Q: What is the target, and where does the binder sit?

A: It is the bacterial XisI protein. The binder, a nanobody, is modelled against a site made of helices, strands and loops, where hydrophobic side chains lie among acidic ones.

Q: Here is the target sequence: MDKITEYKTIVSALVTEIAEMTPADEQAETQLIIDNERGHYLLFSVGWQQNRREYLPFVHIDIQPNGRVYIQHDGTDLKIALLLVEKGIPKQDIVLAFQAPHRRHLIGEFAVA

And the starting nanobody: QLQLVESGGGLVQPGGSLRLSCEASGFTLSLGGVYWYRQAPGKQRELVAFITKGGTGTYADSVKGRFTISRDNAKNTVYLQMNSLRPEDTAIYYCAKLFKVRGTLTGIWGKGTPVTVSS

Here is the predicted structure of the unmutated complex.
């Protein structure tokens, strides 16, 4: 099994589990958006709070052709990068893309690009 | 269907003990923390205890030394051992699997199990 296919399976399973644990109500729902071919994994909160639009991503993970996993946004306190490590993705294959590029060297253990 | 089911509540005399259970079905207790909250009549829901996925327990001051939270991953269950119960512990006890999304707690709540401490 190639590395990218394995990472897609891991990431897809994780975002699916998160989606299942974020229950919908009449005002907002969690939408899970997966593009396995292009390696995009997103969770959105979608709805209306009275007259205010609820529309924002709260998780966004990309798997790029270079075989690395980019965490574009983690709007949770779950520490998604560490969960991915626990599930078998090495730190050198994970980019904390929500950090500015010049700050990524401060982390040391994760990939910078 | 994802559920948390609490059990073990009931009527007990002051100084007694109860063991509450929180069993997850449809998912594993691997994400985030597991919380016990309680709500007495006319009061706001308050945190009682929290257990990390690594098994470390944290407690409200009002229950420290009397309550112990623990987990059994093989049974997909979290427990709250309540000792030296007092009338002020009377409440509906809720288990929750919670995490924060943009600073707001979200997740799955159980329906609650009532505990009454009364002579």
């Amino acid at each position: 099994m190639d590395k990218i296919t394995e990472y897609k399976t891991i990431v897809s399973a994780l975002v699916t589990e998160i989606a299942e644990m974020t229950p919908a109500d009449e005002q907002a729902e969690t939408q899970l958006i997966i593009d396995n071919e292009r390696g995009h994994y997103l969770l959105f909160s979608v709805g209306w709070q009275q007259n205010r639009r609820e529309y924002l991503p709260f998780v966004h993970i990309d798997i790029q052709p270079n075989g690395r996993v980019y965490i574009q946004h983690d709007g949770t306190d779950l520490k998604i990068a560490l969960l991915l490590v626990e599930k078998g993705i090495p730190k050198q294959d994970i980019v904390l893309a929500f950090q500015a590029p010049h700050r990524r060297h401060l982390i040391g253990e994760f990939a910078v690009a | 269907q994802l559920q948390l089911v609490e059990s073990g509540g009931g009527l007990v005399q002051p100084g007694g003990s109860l063991r509450l259970s929180c069993e997850a079905s449809g998912f594993t207790l691997s994400l985030g923390g597991v919380y016990w909250y309680r709500q007495a009549p006319g009061k706001q829901r308050e945190l009682v205890a929290f257990i990390t996925k690594g098994g470390t327990g944290t407690y409200a001051d009002s229950v420290k030394g009397r309550f112990t939270i623990s987990r059994d991953n093989a049974k997909n269950t979290v427990y709250l051992q309540m000792n030296s119960l007092r009338p002020e512990d009377t409440a509906i006890y809720y288990c929750a699997k919670l995490f924060k999304v943009r600073g707001t707690l979200t997740g799955i709540w159980g329906k609650g199990t009532p505990v009454t401490v009364s002579s």

How should I read the comparisons?

A: The structures and all effects on binding are a prediction model's presumably sensible guesses, not measurements. Each design is made from and compared with the best so far, the baseline. Numbering runs sequentially along each chain, without an antibody scheme.

Q: What do K97V and F99R do in the binder's CDR3?

A: They are predicted to destabilize the complex severely. In the baseline, K97 rests on target M21, and the F99 ring nestles among target I18, M21, T22, T76 and L78. Afterwards the binder has no reliable placement, so its new contacts are unknown. Burying arginine's charge in that largely nonpolar patch is probably costly, though K97V may contribute.

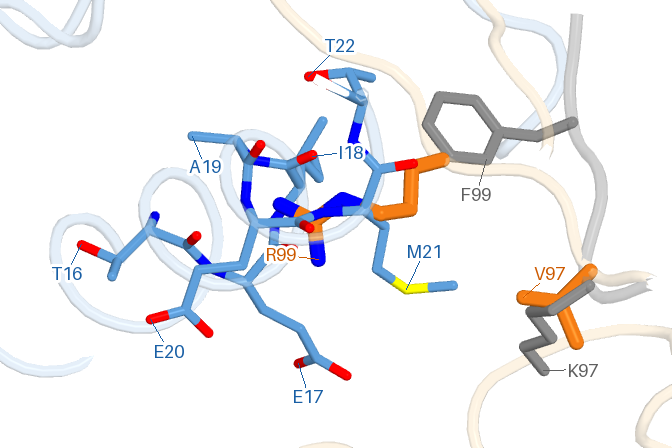
F99R and K97V overlaid on the baseline pose near target I18, M21 and T22, with old side chains gray, new ones orange and target residues blue. Dashes in these pictures mark polar contacts in a single prediction; the discussion ignores those that don't recur across predictions.

Q: What about L31F in CDR1, with F99L and G107A in CDR3?

A: This design is predicted to be very harmful, and its position is uncertain. Binder L31 normally lies against target E17, M21 and L83, while G107 grazes target M21 and P23. Exchanging leucine and phenylalanine keeps positions 31 and 99 hydrophobic, which suggests that hydrophobicity alone is insufficient.

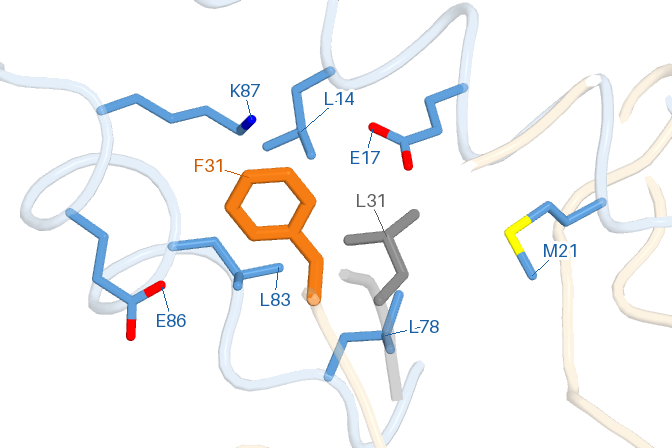
L31F overlaid on the baseline pose near target E17, M21 and L83.

Q: And L31I with F99A?

A: The pair is predicted to destabilize the complex greatly, leaving no dependable pose. Alanine removes the ring that spans target I18, M21 and L78, and isoleucine branches closer to the backbone than leucine. Either could loosen the packing around target M21.

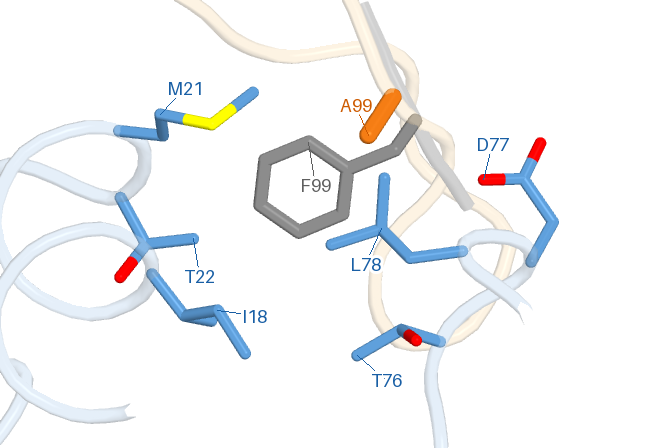
F99A beside target I18, M21, T22 and L78.

Q: How do F99L, K100R and G107N fare?

A: They are predicted to be very harmful, with no clear placement. In the baseline, binder K100 leans on target D77 and hydrogen-bonds to it through the backbone. Arginine could in principle keep both those bonds and the charge, so the lost ring at 99 or the added bulk at 107 seems a likelier cause.

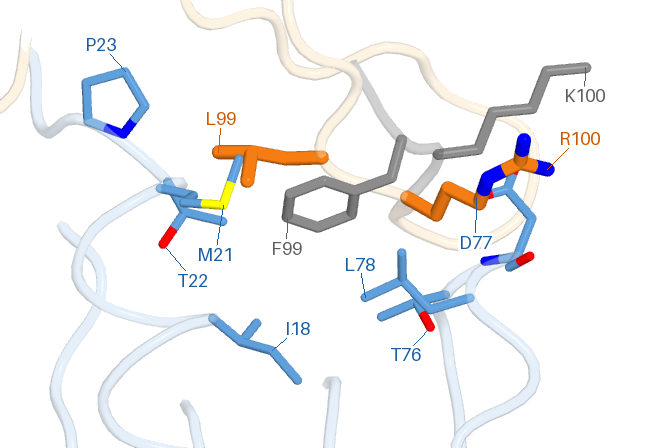
K100R and F99L overlaid on the baseline pose near target M21, D77 and L78.

Q: What does L31S do alone?

A: That single change is predicted to destabilize the complex severely, and no trustworthy pose remains. Small, polar serine presumably cannot replace leucine's nonpolar surface between target E17, M21 and L83. Here the loss can be assigned to binder position 31.

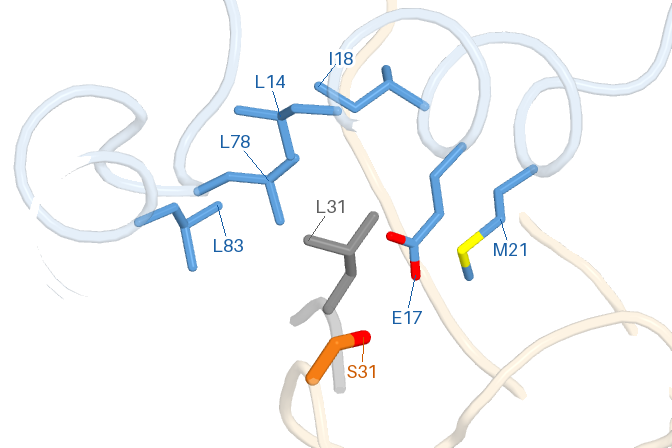
L31S overlaid on the baseline pose near target E17, M21 and L83.

Q: Suppose the design has S30E, L31Y and G107P?

A: These are predicted to be very harmful, leaving the interface undefined. Binder S30 has no steady contact to lose, but glutamate adds negative charge near an acidic site. Tyrosine may crowd leucine's space beside target M21, and proline restricts the CDR3 backbone. Their effects cannot be separated.

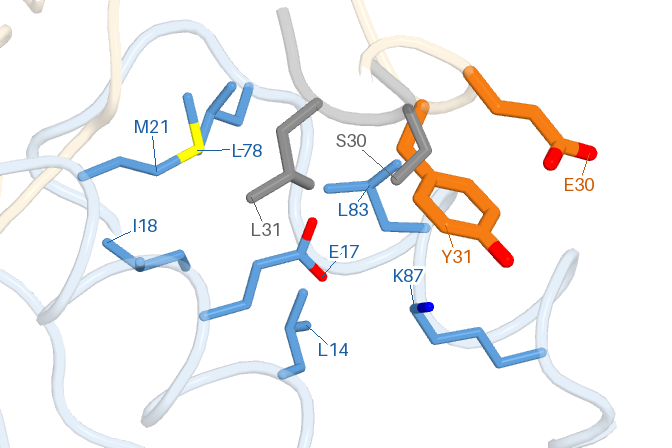
L31Y and S30E overlaid on the baseline pose near target E17, M21, L83 and K87.

Q: What happens with S30T and R102H?

A: They are predicted to stabilize the complex, and both enter the baseline. In CDR3, R102 touches target L56 and shares a backbone hydrogen bond with target G75. Histidine keeps both, adds packing against target F58 and G75, and hydrogen-bonds to target H73. Its compact ring with polar nitrogens seems suited to this spot. Binder residue 30 has no steady contact either way, so histidine is the likelier contributor, though it is not tested alone.

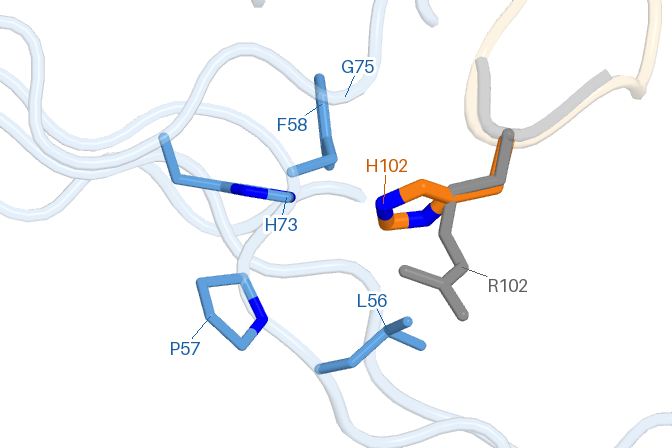
R102H beside target L56, F58, H73 and G75.

Q: From there, what about F99Y, K100L and G107L?

A: This design is predicted to destabilize the complex greatly and cannot be placed reliably. Tyrosine brings a hydroxyl to the patch around target I18 and L78, where it may lack a partner. The leucines remove a positive charge beside target D77 and add bulk near target P23, so they may share the cost.

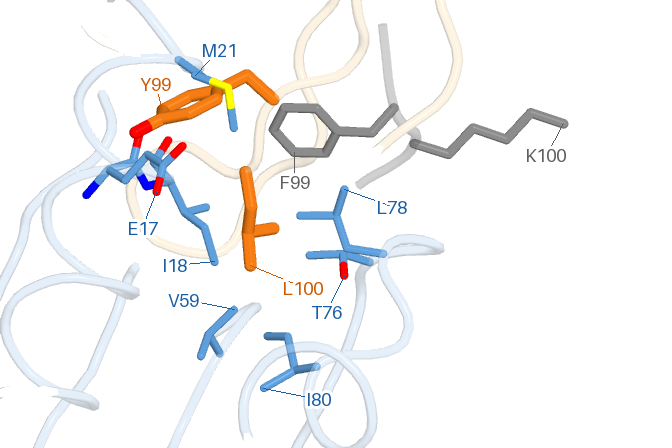
F99Y and K100L overlaid on the baseline pose near target I18, M21, T76 and L78.

Q: And F99L with K100F?

A: The combination is predicted to be very harmful, with no settled pose. A ring at binder position 100 apparently does not make up for the one lost at 99, against target I18, M21, T22 and L78. It also replaces lysine's charge next to the acidic target D77.

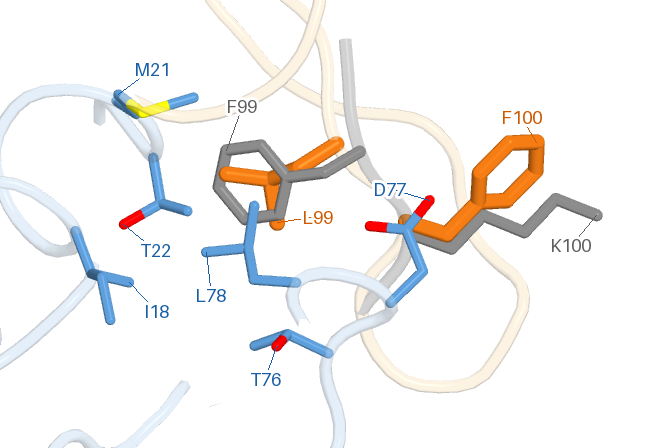
F99L and K100F beside target M21, D77 and L78.

Q: How does L31F with F99W compare?

A: It is predicted to be harmful, though less drastically, and the baseline stays. Binder F31 keeps leucine's contacts and also reaches target L78, while binder F27 gains contact with target M21. W99 still meets target M21, T22 and L78 but loses I18. The larger rings can be accommodated, yet perhaps fit less snugly: touching more residues need not mean better packing.

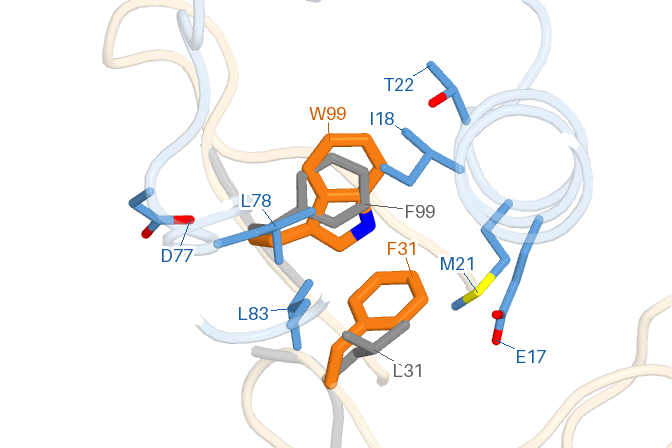
F99W and L31F beside target I18, M21, L78 and L83.

Q: What does G32N do in CDR1?

A: It is predicted to be helpful and joins the baseline. Glycine only brushes target L78, whereas asparagine packs against it, probably filling spare room. Elsewhere, binder I108 gains contact with target P23 and binder L2 loses contact with target M21, so a small shift of the interface may also matter.

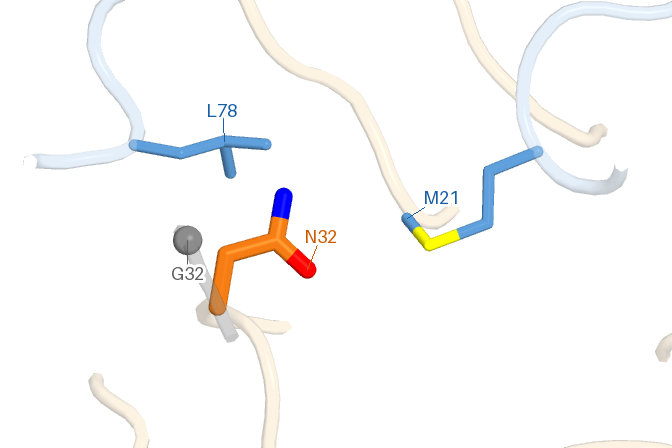
G32N beside target M21 and L78.

Q: What about K100Y, V101W and H102V, all in CDR3?

A: Together they are predicted to destabilize the complex severely, and the binder's position becomes unclear. Valine at 102 cannot make histidine's side-chain hydrogen bond to target H73. Tryptophan may be too large where V101 meets target F58, and tyrosine removes the charge beside target D77.

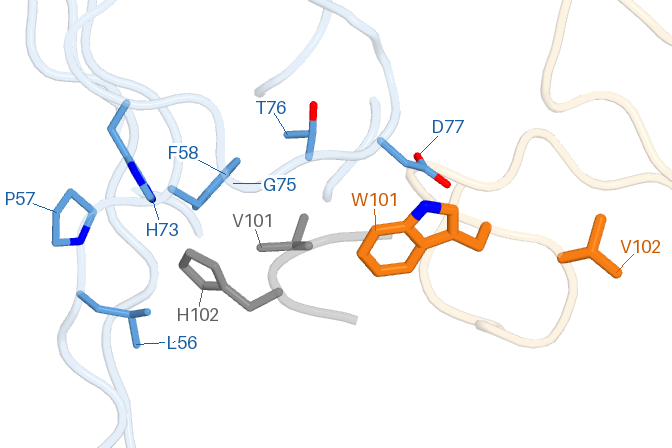
H102V and V101W overlaid on the baseline pose near target L56, F58 and H73.

Q: And L31N, H102R and G107T?

A: These are predicted to be very harmful, with no credible placement. Arginine gives up the histidine ring beside target F58 and H73, but the starting design accommodates it. That points more toward polar asparagine replacing leucine against target M21 and L83, or threonine crowding binder position 107.

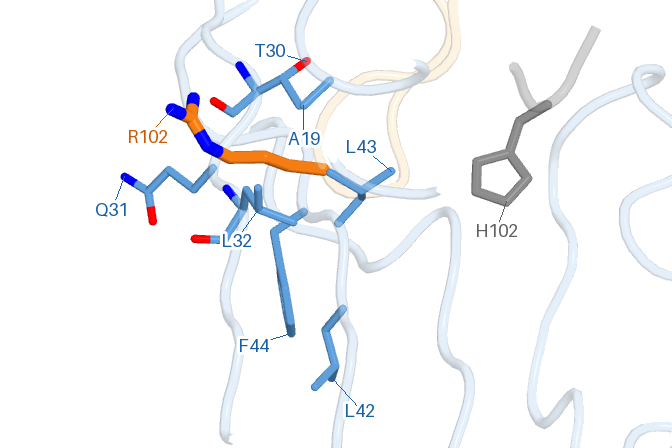
H102R overlaid on the baseline pose, with target A19, L32, L42 and F44 drawn.

Q: How do G26A and T28N in CDR1 fare with V101I?

A: They are predicted to destabilize the complex greatly, leaving no dependable pose. In the baseline, binder G26 and T28 only skim target E20 and E17, respectively, and V101 rests on target F58. These contacts do not explain so large a loss from such modest changes.

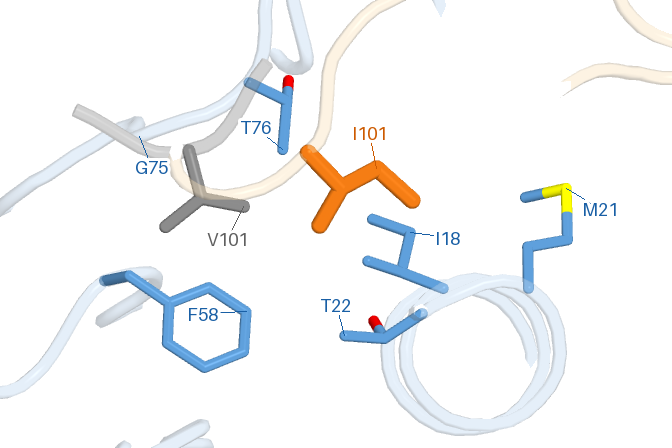
V101I beside target F58, G75 and T76.

Q: What does F99G do by itself?

A: It is predicted to be very harmful, and the binder has no reliable position. Glycine removes the entire side chain lying among target I18, M21, T22, T76 and L78, and makes the loop more flexible. This isolated change supports the idea that binder F99 is an anchor.

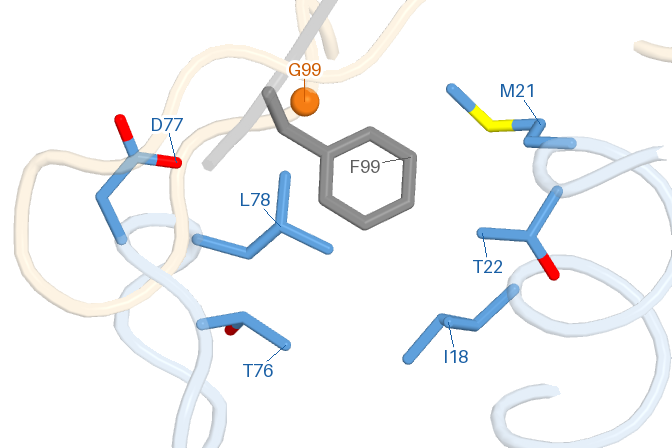
F99G overlaid on the baseline pose near target I18, M21, T22 and L78.

Q: What about K53N in CDR2, with K100V and H102L?

A: This design is predicted to destabilize the complex severely, with its interface unresolved. Asparagine cannot keep the salt bridge from binder K53 to target E86, valine drops the charge near target D77, and leucine's side chain cannot hydrogen-bond to target H73. Any of these polar losses could matter.

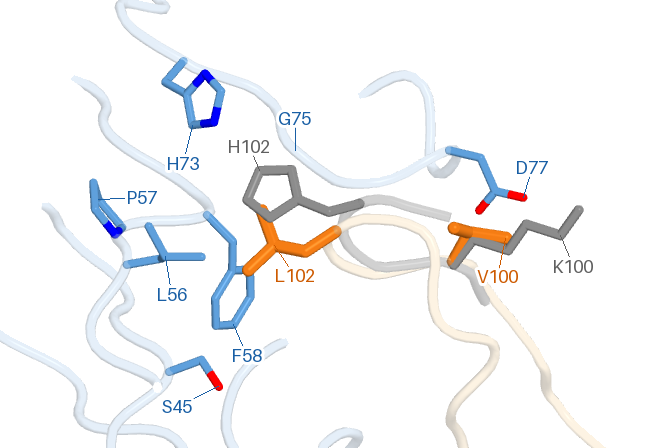
H102L and K100V beside target L56, F58, H73 and D77.

Q: And N32V, K97F and F99N?

A: They are predicted to be very harmful, giving no clear pose. A small amide in place of the F99 ring probably leaves the hydrophobic patch poorly covered. The other changes alter residues that touch target L78 and M21, so they may add to the damage.

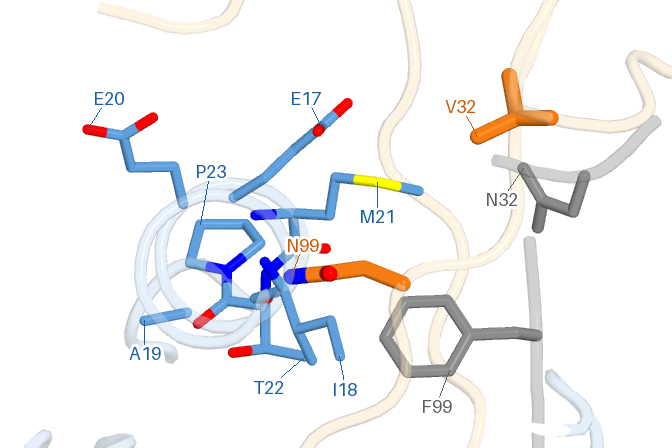
F99N and N32V overlaid on the baseline pose near target I18, M21 and T22.

Q: What does L31S do now that the baseline carries T30, N32 and H102?

A: Once more it is predicted to destabilize the complex greatly, leaving the placement uncertain. The gains elsewhere apparently cannot compensate for losing leucine against target E17, M21 and L83.

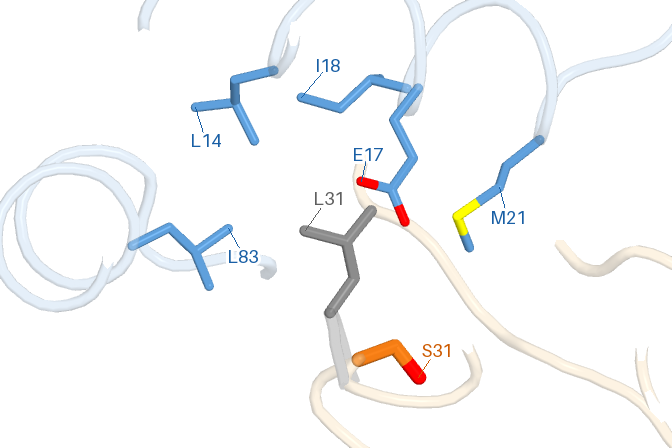
L31S overlaid on the baseline pose near target L14, E17, M21 and L83.

Q: How about F27K, T28Q and T30S in CDR1?

A: They are predicted to stabilize the complex greatly, and all are carried forward. Where T28 only skims target E17, Q28 packs against target E17 and M21 and hydrogen-bonds to the E17 backbone and to E20. Glutamine's longer reach probably brings its amide to these partners. Binder residue 27 grazes target E17 before and after, while the restored S30 now lightly touches target L83, E86 and K87.

In the binder's framework, Q1 gains a hydrogen bond to the backbone of target T22, and L2 a backbone hydrogen bond with target E20. Binder L31 also reaches target L14, although binder I108 leaves target P23. Q28 is the most visible explanation, but no design isolates it.

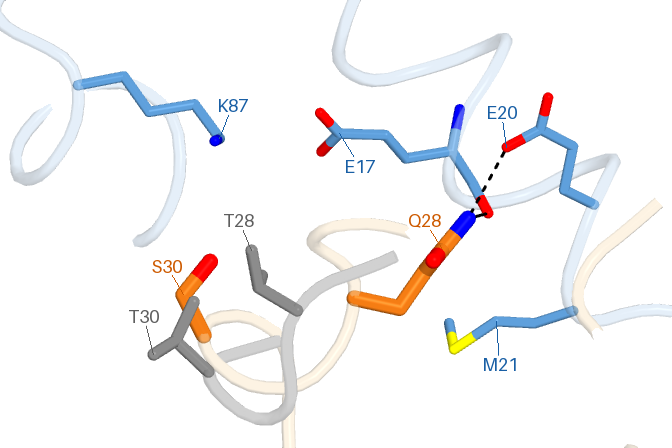
T28Q and T30S beside target E17, E20, M21 and K87.

Q: Which design is best overall?

A: That one, which differs from the start by F27K, T28Q, G32N and R102H. Together these are predicted to stabilize the complex greatly, and the interface is modelled with confidence. Its sequence is: QLQLVESGGGLVQPGGSLRLSCEASGKQLSLNGVYWYRQAPGKQRELVAFITKGGTGTYADSVKGRFTISRDNAKNTVYLQMNSLRPEDTAIYYCAKLFKVHGTLTGIWGKGTPVTVSS

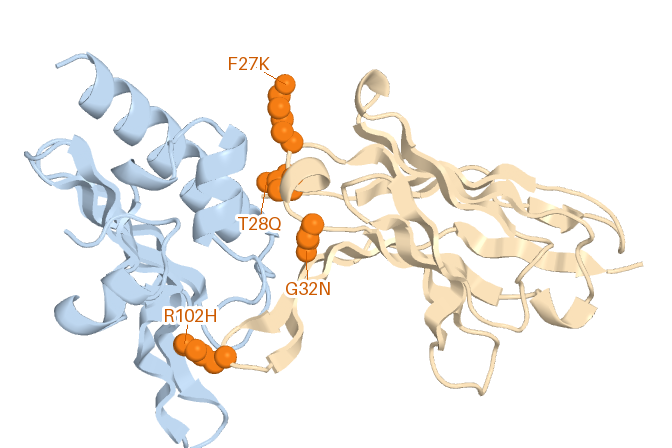
The whole final complex, with the target pale blue, the binder pale orange and the side chains that differ from the start as orange spheres.

Q: So what does this target want from a binder?

A: The predictions favor closely fitting hydrophobic side chains around target M21: leucine at binder position 31 and phenylalanine at 99, with asparagine at 32 against target L78. These have the clearest support, from single changes.

Around that core, with evidence only from combined changes, they favor glutamine at 28 to hydrogen-bond with target E17 and E20, valine at 101 against target F58, and histidine at 102 beside target H73. The best design also keeps lysines at 53 and 100 near target E86 and D77, and the CDR3 backbone bonds to target G75 and D77.

The predictions argue most clearly against serine at 31 and glycine at 99, and every other design altering either position also fares worse, even with larger rings. Replacing binder K97, K100 or G107 deserves caution, though those changes never appear alone. The favored approach is to preserve the hydrophobic core and add hydrogen bonds and packing around its edge.